Antibody substitutions against a phage minor tail protein

The target is a minor tail protein from unclassified Caudoviricetes, possibly a single domain (residues unprefixed): MTITETPTYTVRAMADGMILSDLTGGDWESAKSAYAALERYYLNLPDASLATGVTLQLFTESTGYVEYEVTFA

The starting antibody Fv (heavy chain H:, light chain L:, each numbered sequentially): VH: QVQLVQSGAEVKKPGASVKVSCKASGYTFNDYLINWVRQAPGQGLEWMGWIFPYGGITNYAQKVQGRVTMTADTSTSTAYMDLRSLRSDDTAVYYCARRKGLIPTDEILGMDVWGQGTTVTVSS VL: DIVMTQTPLSLSVTPGQPASISCKSSQSLTNSNGISYLYWYLQKPGQPPQLLIYEASNRFSGVPDRFSGSGSGTDFTLKISRVEAEDVGIYYCMQIARSPITFGQGTKVEIK

Predicted complex (target, then binder):
């Protein structure tokens, strides 16, 4: 097992098995910022149903561990 | 009336940087991603990345990651693409193109409006 | 990366005759609701690309009805029922199902 000094993170939006966006290779702060911005985008849509079925994740690339997740109803 | 207008042609030497602007009009700037796509002489289209002006979120193609910065100024409805450490194989026409946001149920029209293109020539 | 393969790479067509362009993707572009994230563009000489067909089969606003798209999964086709002089240029398919966004190599259509 190789130990990396700096973990990297992906922010992913997906629906129905299709990846809508992947923002890869970010550090923790940039990943948190991107997650928050995408979350605000989906929450502020003029019709909340437009986001139905979207899952937004922030996960650690090396482990696949999901740090943040929301699925919009 | 929807249009994207790009800055003028640039001639650069290897190692320099170039910053191309893309001014949007006729639509709500924050609702659309701005893609950057380039085309080397006699070649096909190559996607470089996009910026979502809502929050300044960027997604870069791996080939240019580390050399490109995409930004957006919402007060002027203008997107920018800054490409650094230029090489001769960066010689291309650079296009900006809008795309509707990240909603799965919307009709996603693809890149429906394109700028006129900006020729960047990198030669020694 | 999803590889997009167009055939043929070049077509020479008599005016008024049909043309057909194939685009094949290395992975499915179609979601479980039947929506295909496949797009067709025409780049006329000296111009930026312009959208013809979105989501595999829908004509974009202002595009003549002689253009039609079909297909799903990995196999897609653009047809021009009667080629006109203004249809000359390079045709590209594009996918946005997965990042990075990728294009086919282009199909040059010209009048003979």
């Amino acid at each position: 097992m190789t130990i990396t000094e700096t973990p990297t993170y992906t922010v992913r939006a997906m629906a129905d098995g299709m990846i809508l966006s992947d923002l890869t290779g970010g550090d923790w702060e940039s990943a948190k910022s991107a997650y928050a911005a995408l979350e605000r985008y989906y929450l502020n849509l003029p019709d909340a149903s437009l986001a139905t079925g979207v899952t937004l994740q922030l996960f650690t690339e090396s482990t696949g561990y999901v740090e943040y997740e929301v699925t919009f109803a | 009336q929807v249009q994207l207008v790009q800055s003028g042609a640039e001639v650069k030497k290897p190692g320099a940087s170039v910053k191309v602007s893309c001014k949007a009009s006729g639509y709500t700037f924050n609702d659309y991603l701005i893609n950057w796509v380039r085309q080397a002489p006699g070649q096909g289209l190559e996607w470089m990345g996009w910026i979502f002006p809502y929050g300044g979120i960027t997604n870069y193609a791996q080939k240019v990651q580390g050399r490109v910065t995409m930004t957006a100024d919402t007060s002027t409805s203008t997107a920018y693409m800054d490409l650094r450490s230029l090489r001769s194989d960066d010689t291309a026409v650079y296009y900006c193109a809008r795309r509707k946001g990240l909603i799965p149920t919307d009709e996603i029209l693809g890149m429906d409006v394109w700028g006129q293109g900006t020729t960047v020539t990198v030669s020694s | 990366d999803i590889v997009m393969t167009q055939t043929p790479l070049s077509l020479s067509v008599t005016p008024g005759q049909p043309a057909s362009i194939s685009c094949k993707s290395s992975q499915s572009l179609t979601n479980s609701n039947g929506i295909s994230y496949l797009y067709w563009y025409l780049q006329k000489p000296g111009q930026p690309p312009q959208l013809l067909i979105y989501e595999a089969s829908n004509r974009f606003s202002g595009v003549p009805d002689r253009f039609s798209g079909s297909g799903s999964g990995t196999d897609f086709t653009l047809k021009i029922s009667r080629v006109e002089a203004e249809d000359v240029g390079i045709y590209y398919c594009m996918q946005i199902a997965r990042s990075p966004i990728t294009f086919g190599q282009g199909t040059k259509v010209e009048i003979k």

All structures and binding effects here are model predictions, and experiments might show something different.

1. What does H:F52G+L:N31Y do to CDR-H2 and CDR-L1? Prediction: the pair is tolerated, scarcely changing the outcome, and the parent stays. Glycine gives up the packing of H:F52 on target Y41, while the new tyrosine keeps M18 and adds I19. H:Y54 loses R40 and N44, and L:R98 forms a salt bridge with D22 but approaches the like-charged R12. Gains and losses may cancel.

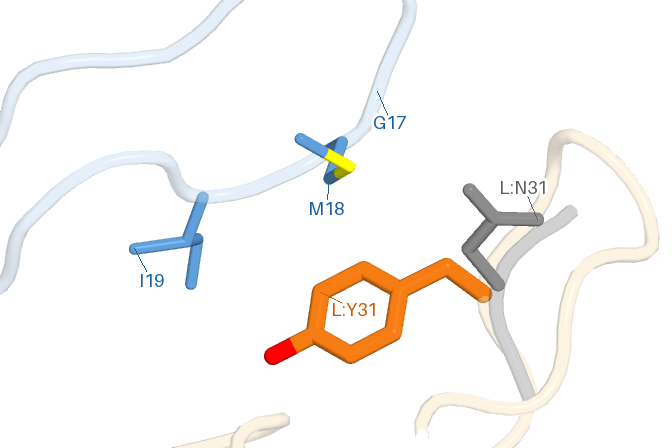
L:N31Y beside target G17, M18 and I19, with the old binder laid onto the new pose (old side chain gray, new orange, target residues blue). Throughout, dashed lines are the polar contacts of just the one model drawn; the text counts only contacts that most of the models share.

2. How does H:F52Y+L:L29R fare in the same loops? Prediction: it is harmful and is not kept. In the parent, H:F52 rests against Y41 and L:L29 only grazes M18. The mutant cannot be placed reliably on the target, so contacts cannot tell us which substitution is responsible.

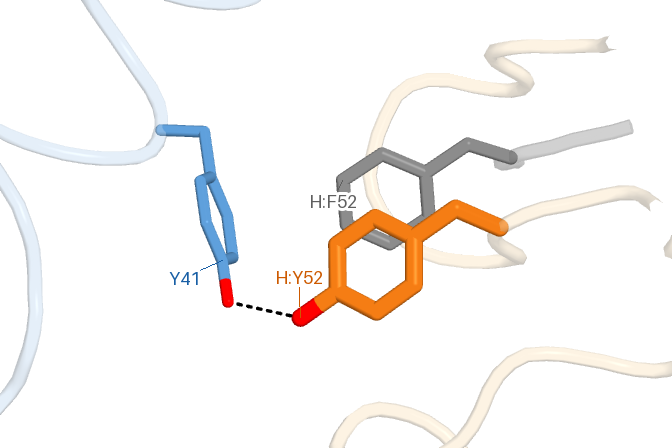
H:F52Y near target Y41.

3. What happens with H:I103F, in CDR-H3? Prediction: it is harmless but no advance, so the parent stands. Phenylalanine meets the same Y41, L45 and L50 as isoleucine, though H:Y54 loses its hydrogen bond to N44. This hydrophobic patch seems to accept a ring without rewarding the extra bulk.

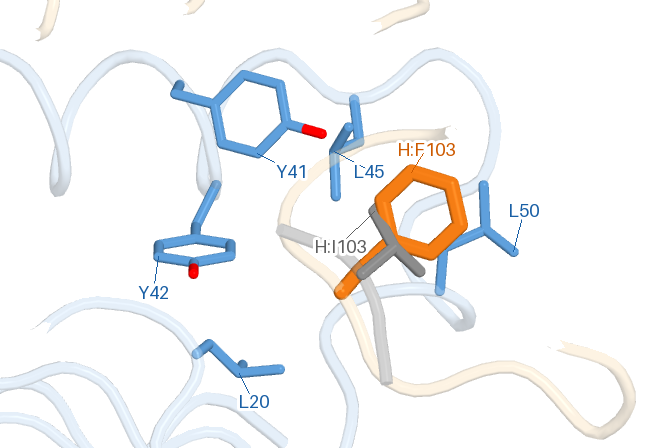
H:I103F with target L20, Y41, Y42, L45 and L50.

4. What about H:L102F+L:L29V, in CDR-H3 and CDR-L1? Prediction: the pair improves binding greatly and becomes the parent. H:L102 offered backbone hydrogen bonds to Y41 and Y42. Phenylalanine keeps the one to Y42 and packs against A13, S21, L38 and Y42, bridging the target's strands and helix.

H:R99 and the H:G101 backbone now hydrogen-bond to S21, and H:I108 reaches M18, although H:Y54 lets go of N44. L:V29 makes no lasting contact. The ring is the likelier cause, but this mutant alone cannot separate the substitutions.

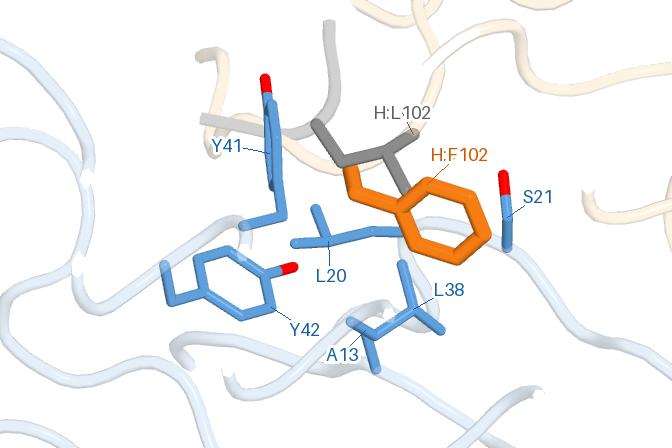
H:L102F among target A13, L20, S21, L38, Y41 and Y42.

5. What if H:F102L restores leucine while L:V29 remains? Prediction: the reversal is disfavored by the calculation, and phenylalanine stays. Leucine holds S21 and Y42 but loses A13 and L38. The pose shifts, breaking the hydrogen bond from H:D31 to Y41 and some CDR-H2 packing. This isolates a contribution from the ring, which probably fills the space between strand and helix more completely.

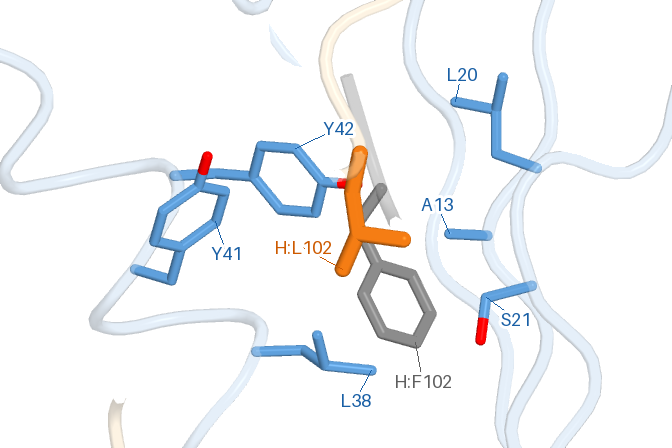
H:F102L among target A13, L20, S21, L38, Y41 and Y42.

6. Next door, what does the isomer swap H:I103L do? Prediction: it is advantageous and is carried forward. Leucine retains Y41 and L45, drops L50 and adds no new partner, so the contacts do not explain the gain. Branching farther from the backbone may let the loop sit more comfortably.

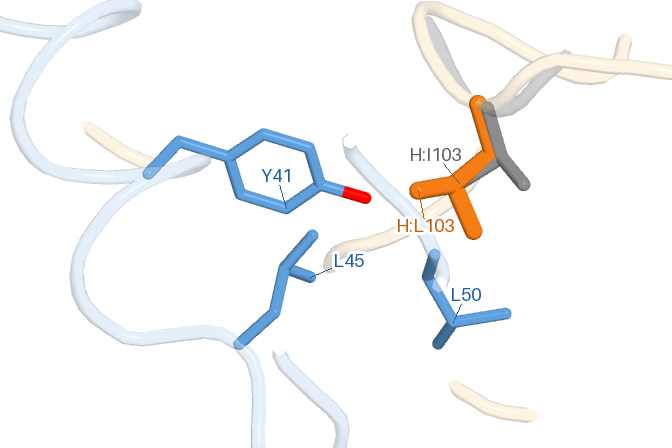
H:I103L against target Y41, L45 and L50.

7. How does this parent respond to H:F102L+L:S99L, in CDR-H3 and CDR-L3? Prediction: the combination is very damaging and is discarded. Leucine at H:102 again gives up A13 and L38, now lying against L20 and S21. The hydrogen bonds from H:D31 to Y41 and H:G101 to S21 disappear. L:99 merely trades a glancing contact with T24 for one with D22. Losing the ring probably explains part of the drop, but the light chain's share is unresolved.

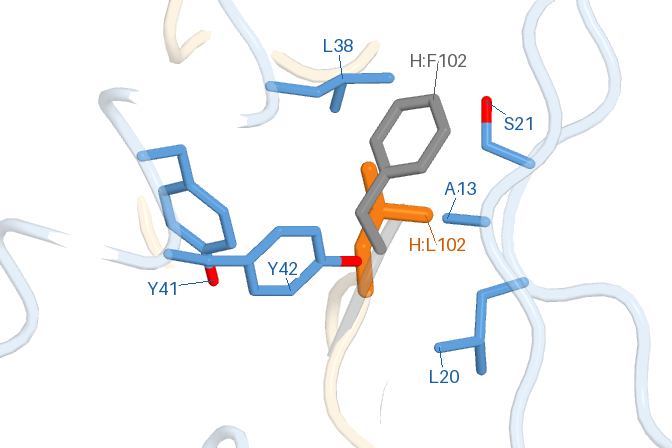
H:F102L with target A13, L20, S21, L38, Y41 and Y42.

8. What follows from placing a charge in CDR-H3 with H:I108R? Prediction: binding is strongly impaired, so isoleucine remains. Arginine still lies against M18, but H:F102 loses A13, the H:D31 and H:G101 hydrogen bonds break, and L:R98 nears the positive R12. A long, charged side chain beside methionine may unsettle the loop's fit.

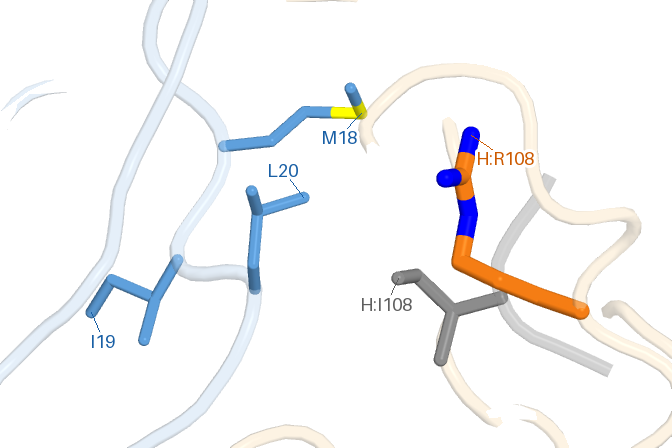
H:I108R near target M18, I19 and L20.

9. What does H:F52Y do on its own? Prediction: it is severely harmful, and the parent is unchanged. Phenylalanine packs against L38 and Y41 on the target helix, whereas the tyrosine mutant has no dependable pose. The only added group is a hydroxyl, which may be crowded or buried without a partner. That would also fit the tolerance of glycine in mutant 1.

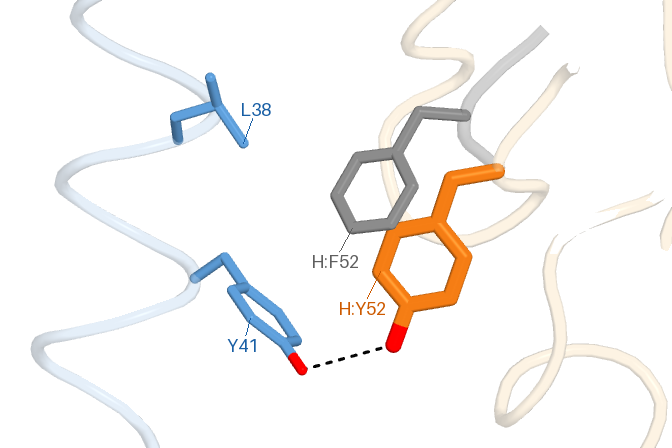
H:F52Y beside target L38 and Y41.

10. And if the substitutions are H:F52Y+H:F102G? Prediction: the calculation strongly disfavors the pair, and neither is kept. The parent's rings both touch L38, and glycine removes the side chain that also reaches A13 and S21. Again the binding pose is uncertain. Since tyrosine alone does heavy damage, we cannot judge glycine's separate cost.

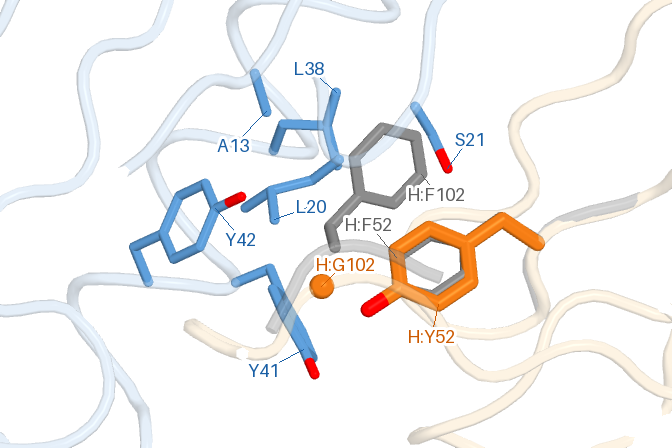
H:F102G+H:F52Y laid onto the parent's pose, with target A13, L20, S21, L38, Y41 and Y42.

11. What is the effect of H:R99Y, at the base of CDR-H3? Prediction: it impairs binding sharply, so arginine stays. Arginine hydrogen-bonds to S21, while tyrosine only brushes L20 and S21. The rigid ring apparently cannot put its hydroxyl where the flexible arginine places its donor group.

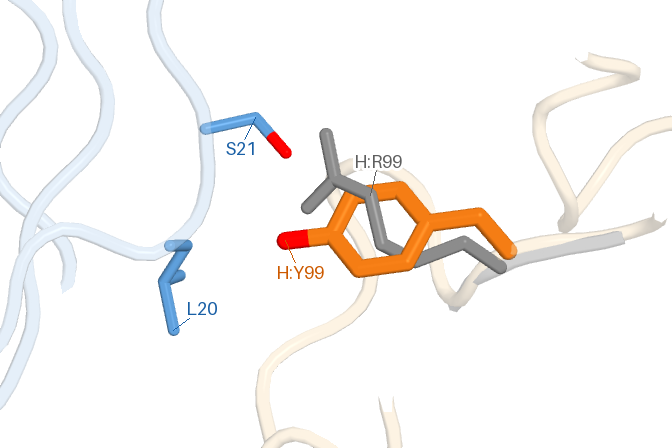
H:R99Y near target L20 and S21.

12. Where does H:L33P+H:L103I, in CDR-H1 and CDR-H3, take us? Prediction: it is highly damaging and is set aside. Proline loses a faint contact with S21, and isoleucine touches L50 instead of Y41 and L45. The H:D31 and H:G101 hydrogen bonds go, as does the contact of H:F102 with A13. Isoleucine was already less favored here, and proline may also distort CDR-H1, but their shares are unknown.

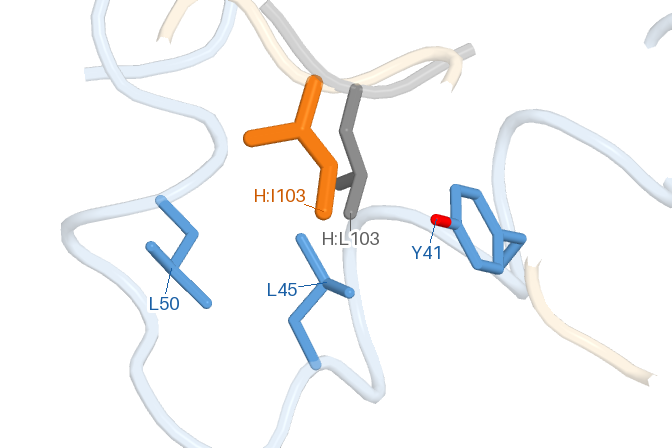
H:L103I with target Y41, L45 and L50.

13. How do the larger side chains of H:T58W+H:N59R fare in CDR-H2? Prediction: they are very harmful, and the parent stands. Tryptophan finds no stable partner where threonine grazed L23. Arginine keeps asparagine's packing on L23 and adds hydrogen bonds to the backbone of L23 and T24. Yet H:G101 loses S21 and H:F102 loses A13, suggesting that new bonds at the edge do not repay a disturbed center.

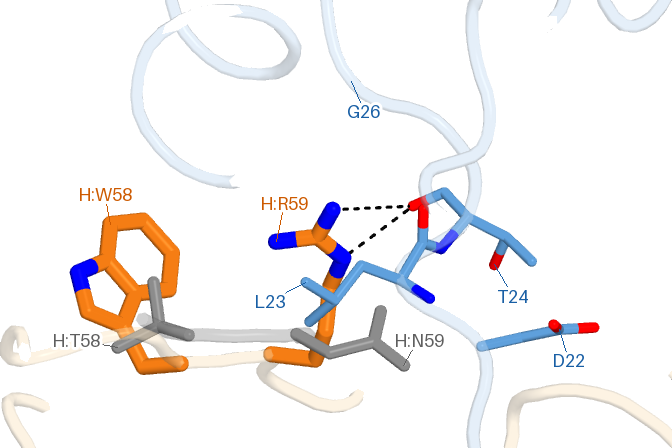
H:T58W+H:N59R near target D22, L23, T24 and G26.

14. What comes of H:Y54N, also in CDR-H2? Prediction: it is strongly disfavored, and tyrosine is retained. In this parent, tyrosine lies along R40 and Y41 and hydrogen-bonds to N44. Asparagine keeps only Y41, and H:D31 loses its bond to that residue. Because the N44 bond is also absent from some favored designs, the ring's coverage of the helix probably matters more.

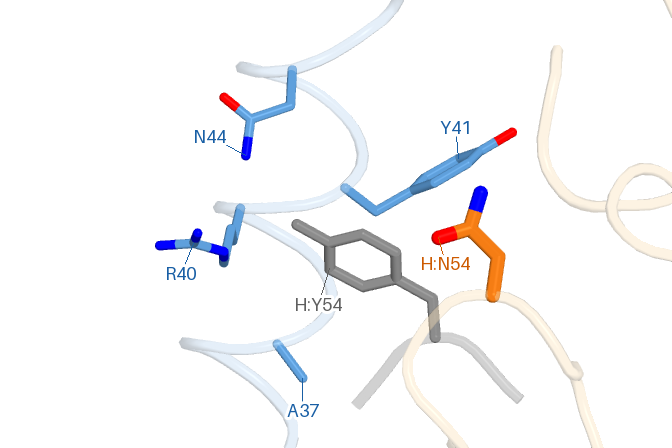
H:Y54N beside target A37, R40, Y41 and N44.

15. What does L:Y37M do in CDR-L1? Prediction: it is helpful, and the mutant becomes the parent. Tyrosine only skims M18 and I19 in the preceding design. Methionine makes no persistent contact, but nearby L:N33 now packs against M18. The benefit may be indirect, with a slimmer side chain letting the loop settle against the target.

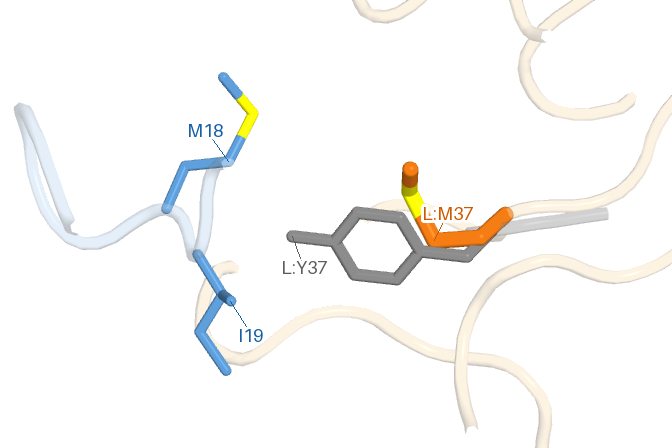
L:Y37M near target M18 and I19.

The best design carries H:L102F+H:I103L+L:L29V+L:Y37M. It is predicted to bind far better than the start, with a confidently modelled interface.

Its sequence is: VH: QVQLVQSGAEVKKPGASVKVSCKASGYTFNDYLINWVRQAPGQGLEWMGWIFPYGGITNYAQKVQGRVTMTADTSTSTAYMDLRSLRSDDTAVYYCARRKGFLPTDEILGMDVWGQGTTVTVSS VL: DIVMTQTPLSLSVTPGQPASISCKSSQSVTNSNGISMLYWYLQKPGQPPQLLIYEASNRFSGVPDRFSGSGSGTDFTLKISRVEAEDVGIYYCMQIARSPITFGQGTKVEIK

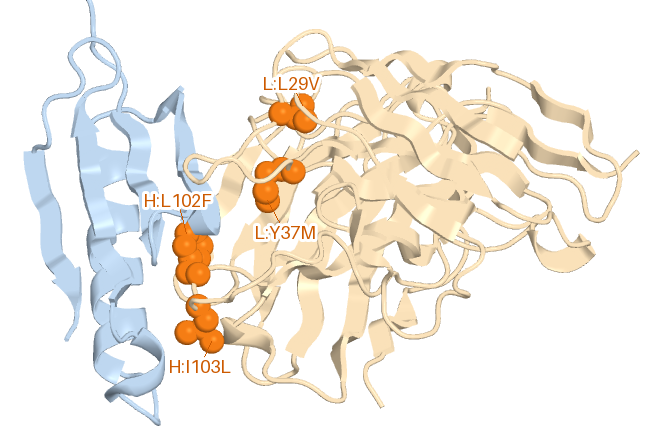
The final complex, with the target pale blue, the binder pale orange and side chains that differ from the start as orange spheres.

What, then, does this target want? The predictions favor phenylalanine at H:102, reaching A13, S21 and L38 while its backbone bonds to Y42, and leucine at H:103 against Y41 and L45. They favor keeping H:F52 and H:Y54 on the helix around Y41, the nonpolar H:I108 on M18, and H:R99 bonded to S21. Hydrogen bonds from H:G101 to S21 and H:D31 to Y41 accompany the favored fit. In the light chain, methionine is preferred to tyrosine at L:37, with L:N31, L:S32 and L:N33 meeting target residues G17 to I19.

The calculations argue against tyrosine at H:52 or H:99, leucine at H:102, asparagine at H:54 and arginine at H:108. They also discourage adding peripheral contacts at the expense of CDR-H3's hold on A13 and S21.